Mutations in a minibinder designed against sirohydrochlorin cobaltochelatase

A histidine stands out on one face of sirohydrochlorin cobaltochelatase from Nitrososphaerota, in a loop where it follows a tyrosine, a phenylalanine and a leucine. Other loops, several helices and a short strand make up the surrounding surface. The binder is a 63-residue miniprotein with three strands and a helix.

Target sequence, possibly one domain of the protein: MLFRIAVTDTMKLQKDTEVKFLITKPMSMHKTLVDIVENRIATTLKENNVTWPNKDVDVMIIGHGSKDPNAQMSLNYIVDELKDSYRNVSRCWLEIEQPDIFEGIKKCEKDEPKVLIIVFYFLHEGAHVKTDINNDLIPALKDSSLKDVFITKHIGTDEKIIDLIIERAKEVEDAN

Starting binder sequence: MEEYENFLIIEDKSKSGKPLIILNDTKDFDSLPNYVLTSKKEEDREIKKDTFRRIIKKAEEAQ

Computed backbone of the complex, before any changes:
């Protein structure tokens, strides 16, 4: 079960332990997340010998999916920050939310890209994520009209993610 | 990093007092606040994990 603790509940729990319990700000809407995604795109373009300028590159970002509107807003922020850098920027979801992978690929087909970069916006690739990729994404790409499609490494392998997490931790430690 | 259900536990080994950083939800990793558990005892990682488990249990009971 996922847990979520409000600040008031955290203060109550603090009285019961000898361990200090601090709460960070969310990482969302941080420029570092946009930079990580841009670096993943640039690396993927270089590794696949793509010579098109960024304004000729289409990007689709894949998130997990969540009922929490804040998660949707966070991914939409990244899409909005990238729109001026690439030809088309879109996003879709593995689960729960629309557009799903199939609908996302259909939209990308309609855009008729010279090249499509798919960004894996995942902190972690567990067995469930790998299953969705192999059963849904890969077959949908093979059935599509898309020709030059390249997929990034997930963002959780970027050390800047850990740096951002530690930065958030240091902010609360320094304030207390 | 260790995965416990839908959260990750990260220990910052670069600091004296070695805090334990807990991501609240790996699927919503960027939109939810995270928890930092600190202790004066440098090699009490299992004690911190047990404290974390108790905090989760109490939070569940408070809902």
């Amino acid at each position: 079960m996922l847990f979520r603790i409000a600040v008031t509940d955290t203060m109550k729990l603090q009285k019961d332990t000898e361990v200090k319990f601090l709460i960070t700000k969310p990482m969302s809407m941080h420029k570092t997340l946009v930079d990580i995604v841009e670096n993943r795109i640039a690396t993927t373009l270089k590794e696949n010998n793509v010579t098109w300028p960024n304004k000729d590159v289409d990007v689709m970002i894949i998130g997990h999916g969540s009922k929490d509107p804040n998660a949707q807003m966070s991914l939409n922020y990244i899409v909005d920050e990238l729109k001026d850098s690439y030809r088309n920027v879109s996003r879709c979801w593995l689960e729960i939310e629309q557009p799903d992978i199939f609908e996302g690929i259909k939209k990308c087909e309609k855009d008729e890209p010279k090249v499509l970069i798919i960004v894996f916006y995942f902190l972690h690739e567990g067995a469930h994520v790998k299953t969705d990729i192999n059963n849904d994404l890969i077959p949908a790409l093979k059935d599509s009209s898309l020709k030059d499609v390249f997929i990034t490494k997930h963002i959780g392998t970027d050390e800047k993610i850990i740096d951002l997490i530690i930065e958030r931790a240091k902010e609360v430690e320094d304030a207390n | 990093m260790e995965e416990y259900e839908n959260f990750l536990i990260i220990e910052d080994k670069s600091k004296s007092g070695k805090p334990l950083i807990i991501l609240n939800d790996t699927k919503d990793f960027d939109s939810l606040p995270n928890y930092v558990l600190t202790s004066k005892k440098e090699e009490d990682r299992e004690i911190k994990k047990d404290t974390f488990r108790r905090i989760i249990k109490k939070a569940e009971e408070a809902q």

All structures and outcomes here are computed, not measured, and reflect how a structure prediction model judges each interface. Every variant is made from and compared with the reference, the best design so far. At first this is the starting binder, which the model cannot place on the target with confidence.

Variant 1. Lys27Glu/Thr38Tyr/Thr51Leu is less likely to bind, by the model. It reverses a charge in a binder loop and puts larger, more hydrophobic side chains on the third strand and the helix. Neither design has a reliable pose, so contacts cannot explain the difference.

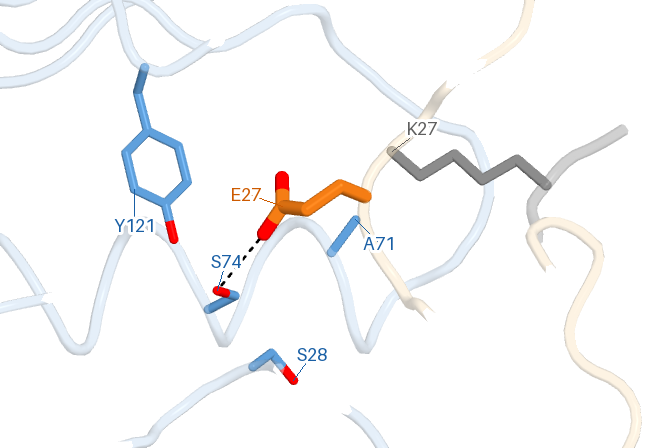
Lys27Glu near target Ser28, Ala71, Ser74 and Tyr121, with the designs superposed and, as in all close-ups, the old side chain gray, the new one orange and target residues blue. Here and below, any dashes link polar atoms that lie close in one sampled model; the discussion ignores those that don't recur across predictions.

Variant 2. Ile22Leu/Asp30Gly/Tyr35Arg gives a predicted loss. The binder's second strand loses a beta-branched residue, a loop loses a carboxylate, and the third strand trades an aromatic ring for a positive charge. The placement remains uncertain, and no one mutation can be blamed.

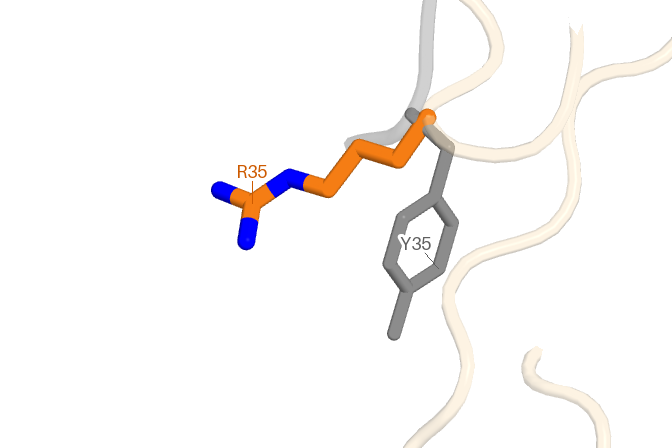
Tyr35Arg in the superposed designs, with no target residue close enough to draw.

Variant 3. With Glu3Ala/Asn34Glu, the model finds binding less likely. One binder loop gives up a negative charge and another acquires one, but there is no dependable interface against which to read either change.

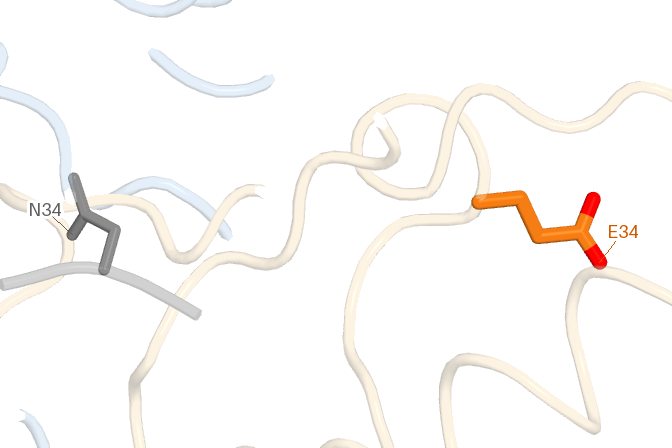
Asn34Glu in the superposed designs, with no target residue within drawing range.

Variant 4. Glu3Leu/Ile10Leu/Glu60His brings a predicted loss. It removes acidic side chains near both ends of the binder and reshapes a hydrophobic one on the first strand, without settling the binder on the target.

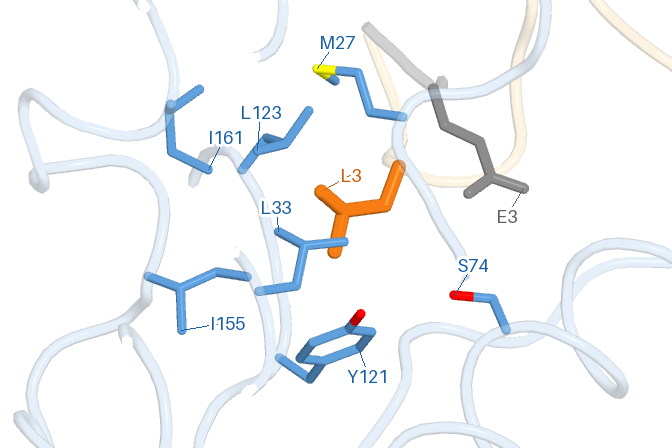
Glu3Leu in the superposed designs, with target residues including Met27, Tyr121, Leu123 and Ile155.

Variant 5. Leu37Ser makes binding less likely, by the model. A small hydroxyl-bearing side chain replaces a hydrophobic one on the binder's third strand. Lost nonpolar surface may be the cause, though neither design offers a trustworthy pose to check.

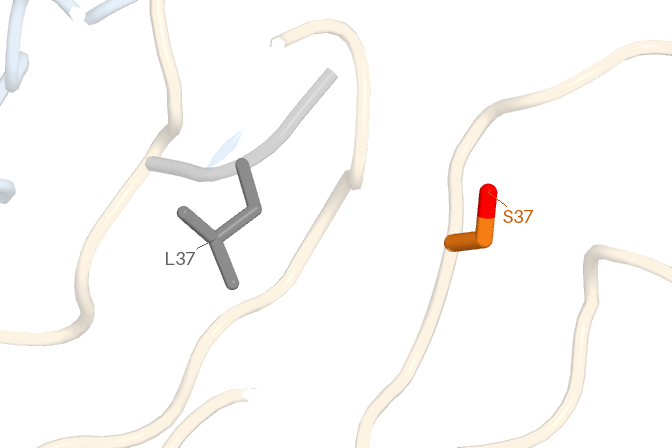
Leu37Ser in the superposed designs, with no target residue near enough to show.

Variant 6. For Tyr35Pro the result is a predicted loss. Proline lacks the amide hydrogen used in strand pairing and may distort the binder's third strand. The pose is still unresolved, so this is an inference from general chemistry.

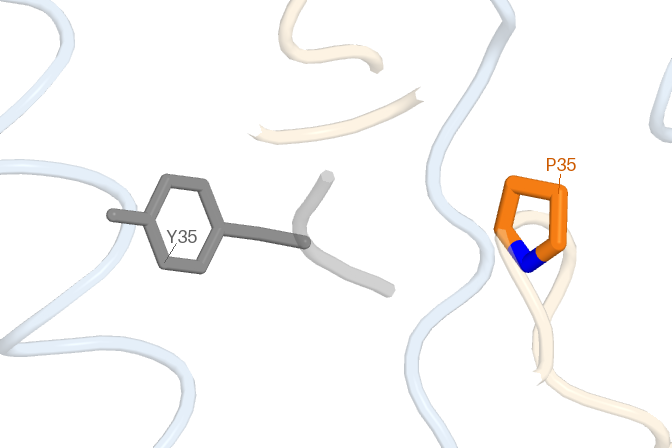
Tyr35Pro in the superposed designs, with no target residue close enough to appear.

Variant 7. Asp30Glu leaves the binder less likely to bind, by the model. The loop side chain keeps its charge and grows by a methylene group. Length may therefore matter here, but no reliable contacts are available to show why.

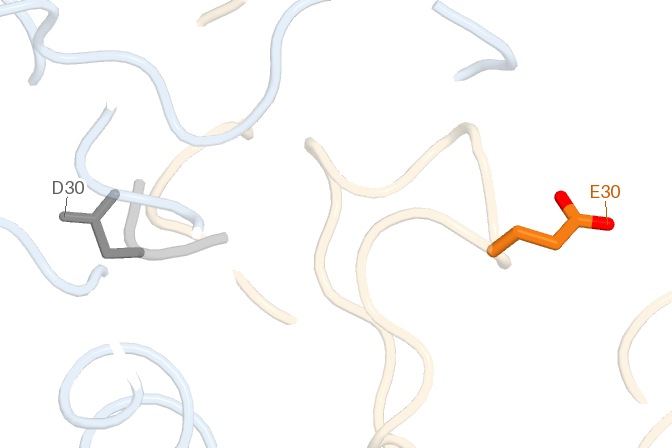
Asp30Glu in the superposed designs, with no target residue drawn.

Variant 8. Ile47Leu produces a large predicted gain and becomes the reference. The model now places the binder confidently, with Leu47 of its helix resting against Leu13 of a target helix. Leucine branches farther from the backbone than isoleucine and generally suits helices better, so it may improve both the helix and its fit. That contact alone hardly explains so large an effect.

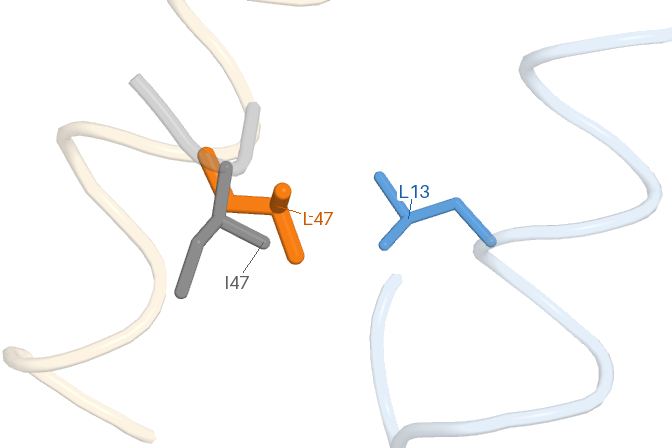
Ile47Leu beside target Leu13.

Variant 9. Ile22Thr/Asp30Tyr/Ser31Trp is far less likely to bind, by the model, and the pose becomes uncertain. In the reference, binder Ile22 lies against Ile165, Ile166 and Ala169 of a target helix. Binder Asp30 hydrogen-bonds to target Ser74 and Tyr121 and pairs its backbone with Met27 and Ser28, while binder Ser31 sits against target Asn70 and Ala71. Threonine probably covers the hydrophobic patch poorly and the rings may crowd the loop, but these effects cannot be separated.

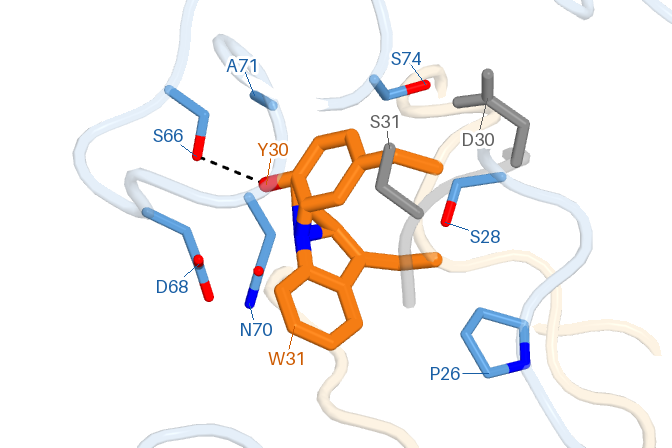
Asp30Tyr and Ser31Trp with target residues including Ser28, Asn70, Ala71 and Ser74.

Variant 10. Leu20Val/Asn34Leu/Lys48Met incurs a large predicted loss. In the reference, binder Leu20 touches target Ala169, Lys170 and Glu173, binder Asn34 forms backbone hydrogen bonds with target Thr24, and binder Lys48 leans on target Val19. Valine may be too short to reach the target helix. The variant has no reliable placement, however, and any of the mutations could be responsible.

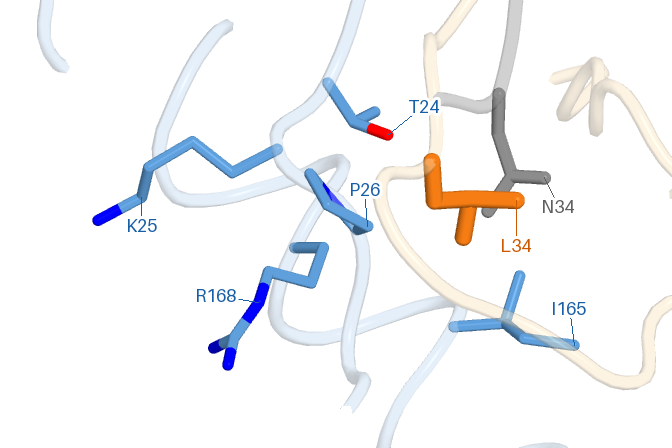
Asn34Leu superposed on the reference pose, near target Thr24, Lys25, Pro26, Ile165 and Arg168.

Variant 11. With Glu5Phe/Lys15Asn/Asp30Ser, the model finds binding much less likely and no longer settles on a pose. Binder Glu5 had hydrogen-bonded to target His124 through its backbone and to the backbone of target Ala127. Phenylalanine cannot replace a carboxylate as an acceptor, and serine may not reproduce the bonds of binder Asp30. These are likelier causes than the change at Lys15, which had no persistent target contact.

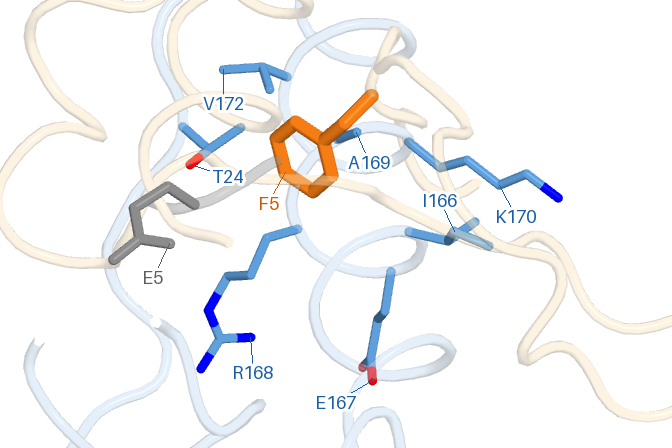
Glu5Phe superposed on the reference pose, with target residues including Thr24, Ile166, Ala169 and Lys170.

Variant 12. Thr26Tyr on its own causes a large predicted loss. Binder Thr26 nestles against Leu123 and His124 in the target's histidine loop, and with tyrosine the model loses confidence in the whole placement. The space there is probably too tight for an aromatic ring.

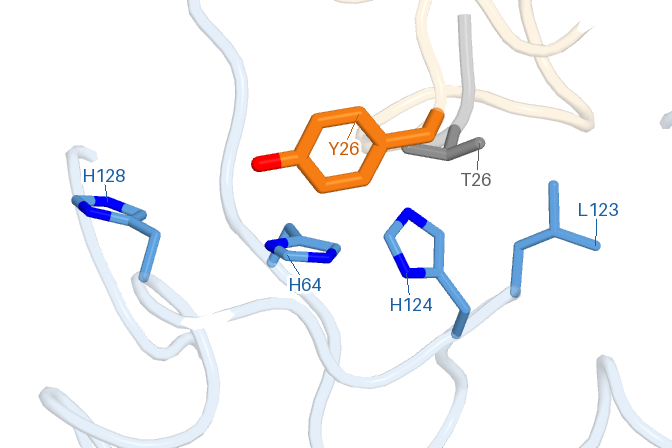
Thr26Tyr among target His64, Leu123, His124 and His128.

Variant 13. Phe7Tyr/Asn24Ile/Asn34Ala is more likely to bind, by the model, and all its mutations are carried forward. Binder Phe7 only grazed target Phe3, whereas Tyr7 packs against target Leu2. Binder Ile24 keeps the contact with target Ile165 and offers it a better-matched, nonpolar partner. Ala34 retains the backbone bonds to target Thr24, which evidently do not need asparagine. Elsewhere, binder Thr38 gains a hydrogen bond to target Glu173 and Thr51 reaches target Leu13. The credit belongs to the set.

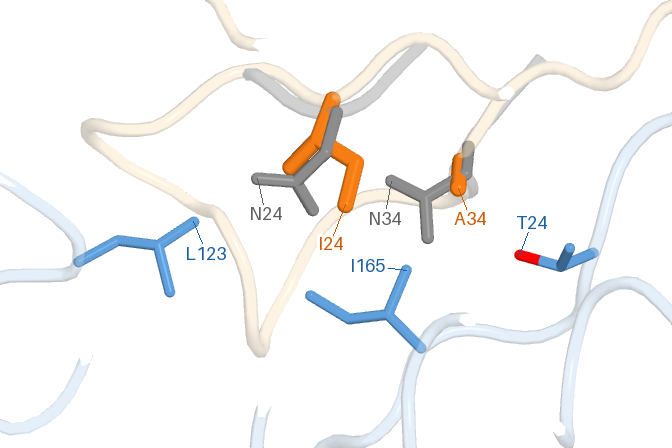
Asn34Ala and Asn24Ile with target Thr24, Leu123 and Ile165.

Variant 14. Ala34Asp results in a large predicted loss, leaving no dependable pose. Binder Ala34 had held target Thr24 through its backbone. Since both asparagine and alanine are accommodated, the likely problem is the negative charge, which would be costly to shield from water beside those hydrogen bonds.

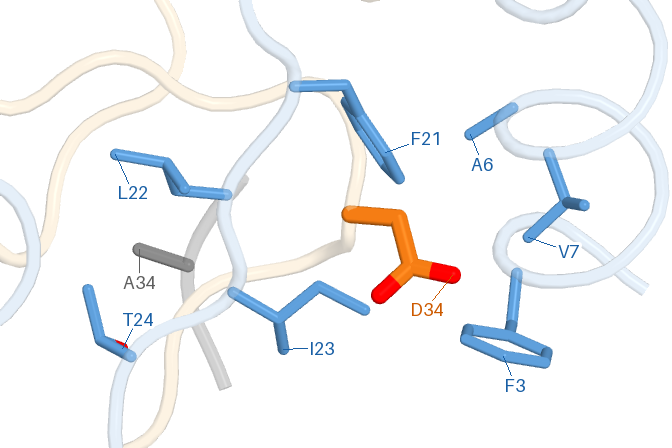
Ala34Asp superposed on the reference pose, with target residues including Phe21, Leu22, Ile23 and Thr24.

Variant 15. Leu20Arg yields a predicted gain and becomes the reference. Like leucine, binder Arg20 lies along target Lys170 and Glu173, but it also forms a salt bridge with Glu173. Its long stem seems to preserve the packing while its tip supplies a complementary charge. The gain comes despite the loss of binder Asp12's salt bridge to target Lys170 and Thr38's hydrogen bond to Glu173.

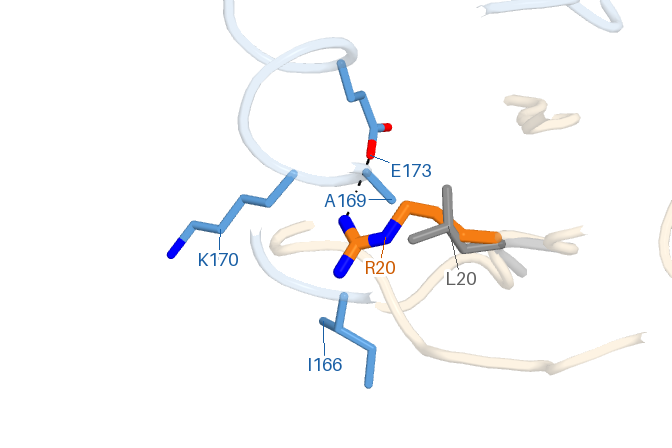
Leu20Arg with target Ile166, Ala169, Lys170 and Glu173.

Variant 16. Ala34Leu/Lys48Ala is more likely to bind, by the model, and is adopted as the reference. Binder Leu34 keeps the backbone bonds to target Thr24 and extends to target Ile165, while Ala48 gives up the lysine's contact with target Val19. Binder Leu8 and Ile24 gain contacts with target His124 and Leu123, respectively, and Thr38 recovers its bond to target Glu173. Added hydrophobic packing is a plausible cause, although neither mutation is isolated. Leu34 also appears in variant 10, so that loss probably stems from the accompanying mutations or the different background.

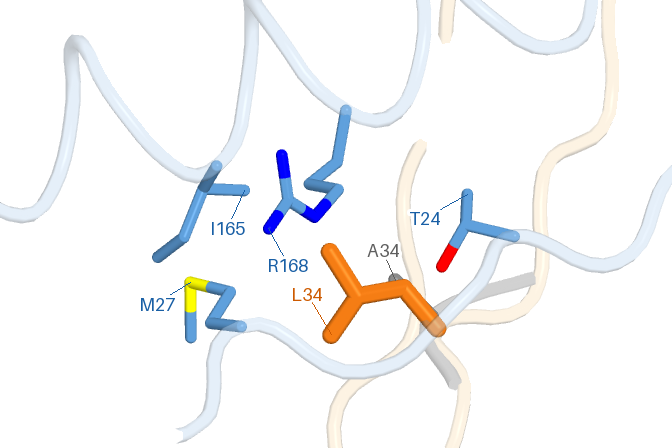
Ala34Leu with target Thr24, Met27, Ile165 and Arg168.

Variant 17. Phe52Leu amounts to a predicted loss. Phe52, on the binder's helix, just brushes target Phe21, and leucine makes no lasting target contact. Binder Asp44 moves close to the like-charged target Glu18, and binder Arg20 comes away from target Ala169 and Lys170. These distant shifts suggest that the ring helps position the binder's own parts.

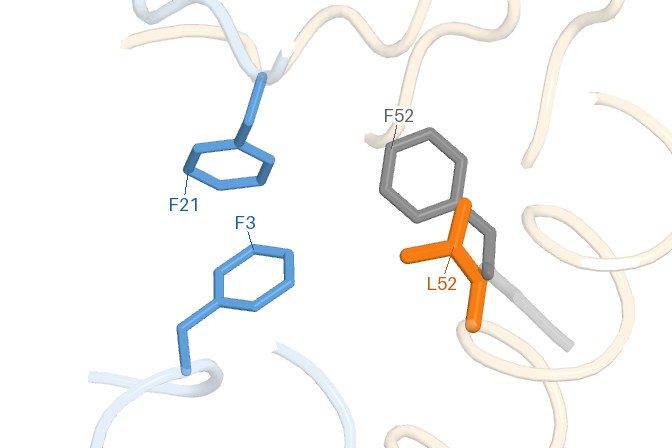
Phe52Leu near target Phe3 and Phe21.

Variant 18. Phe29Gly makes the design less likely to bind, by the model. Binder Phe29 fills a hydrophobic patch formed by target Tyr121, Leu123 and Ile155, whereas glycine scarcely reaches Leu123. Binder Glu5 also loses its backbone bond to target His124. New packing by binder Asp30 and Leu34 apparently cannot make up for the missing ring.

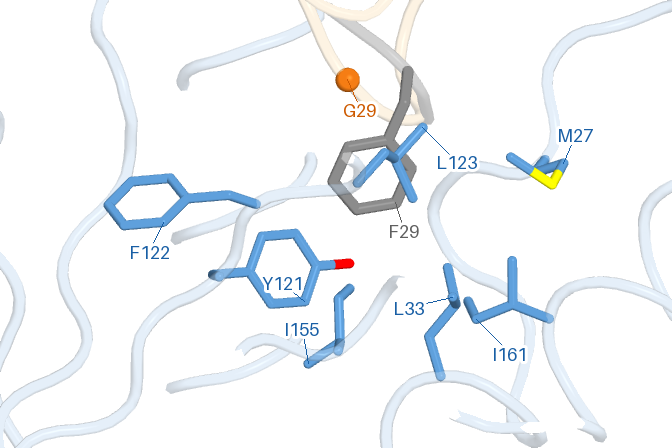
Phe29Gly with target residues including Met27, Tyr121, Leu123 and Ile155.

Variant 19. Lys27Arg/Ser31Asp/Phe52Leu gives a predicted loss. Binder Arg27 keeps the lysine's contact with target His64. Binder Asp31 forms new hydrogen bonds to target Met73 and Ser74, but neighboring Asp30 loses its own bond to Ser74, so the new bonds may partly be an exchange. Leu52 again has no steady contact, and because it is unfavorable alone, the loop mutations cannot be judged from this result.

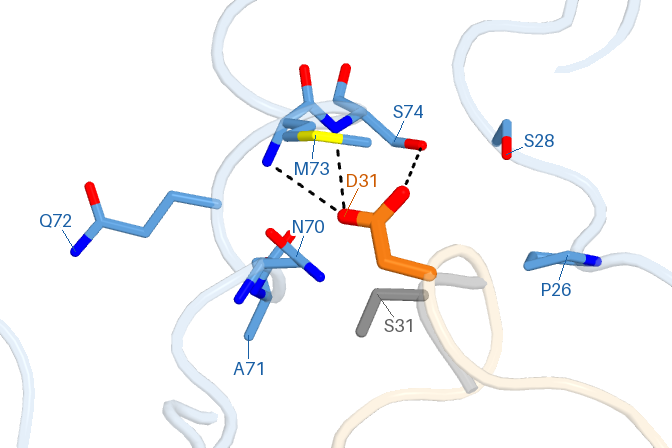
Ser31Asp with target residues including Asn70, Ala71, Met73 and Ser74.

The best design overall is variant 16, which differs from the start by Phe7Tyr/Leu20Arg/Asn24Ile/Asn34Leu/Ile47Leu/Lys48Ala. By the model it is far more likely to bind than the starting binder, and its interface is predicted with confidence.

Final binder sequence: MEEYENYLIIEDKSKSGKPRIILIDTKDFDSLPLYVLTSKKEEDRELAKDTFRRIIKKAEEAQ

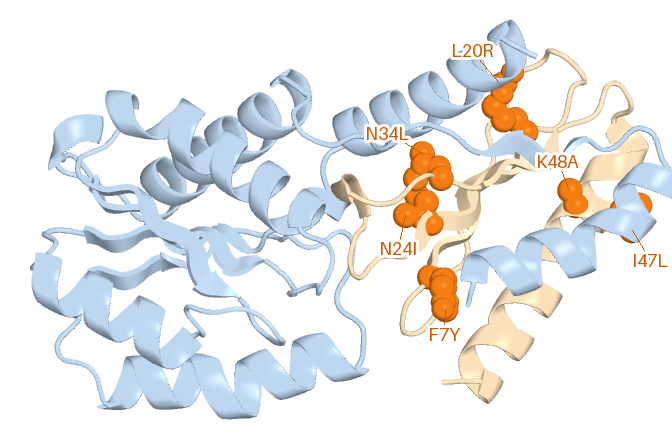
The whole final complex, with the target pale blue, the binder pale orange and side chains that differ from the start as orange spheres.

On this target, the predictions favor backbone pairing flanked by hydrophobic packing. Binder residues 34, 36 and 38 pair with target Thr24, Leu22 and Lys20. On one side, binder Tyr35 and Leu37 cover nonpolar residues including target Phe21, and the binder's helix meets target Leu13, with leucine preferred to isoleucine at position 47. On the other, binder Ile22, Ile24 and Leu34 gather around target Ile165, although their individual contributions are untested. At the edge of that patch, binder position 20 favors arginine, a long, positive partner for target Glu173.

Near the target's histidine loop, the predictions favor a large hydrophobic ring at binder position 29 and a compact residue at 26. Binder Glu5 and Asp30 supply hydrogen bonds, and no variant that replaces either improves the prediction. The changes to avoid, by the model, are a bulky ring at binder position 26, a negative charge at 34, and trimming the phenylalanines at 29 and 52, even though the latter hardly meets the target.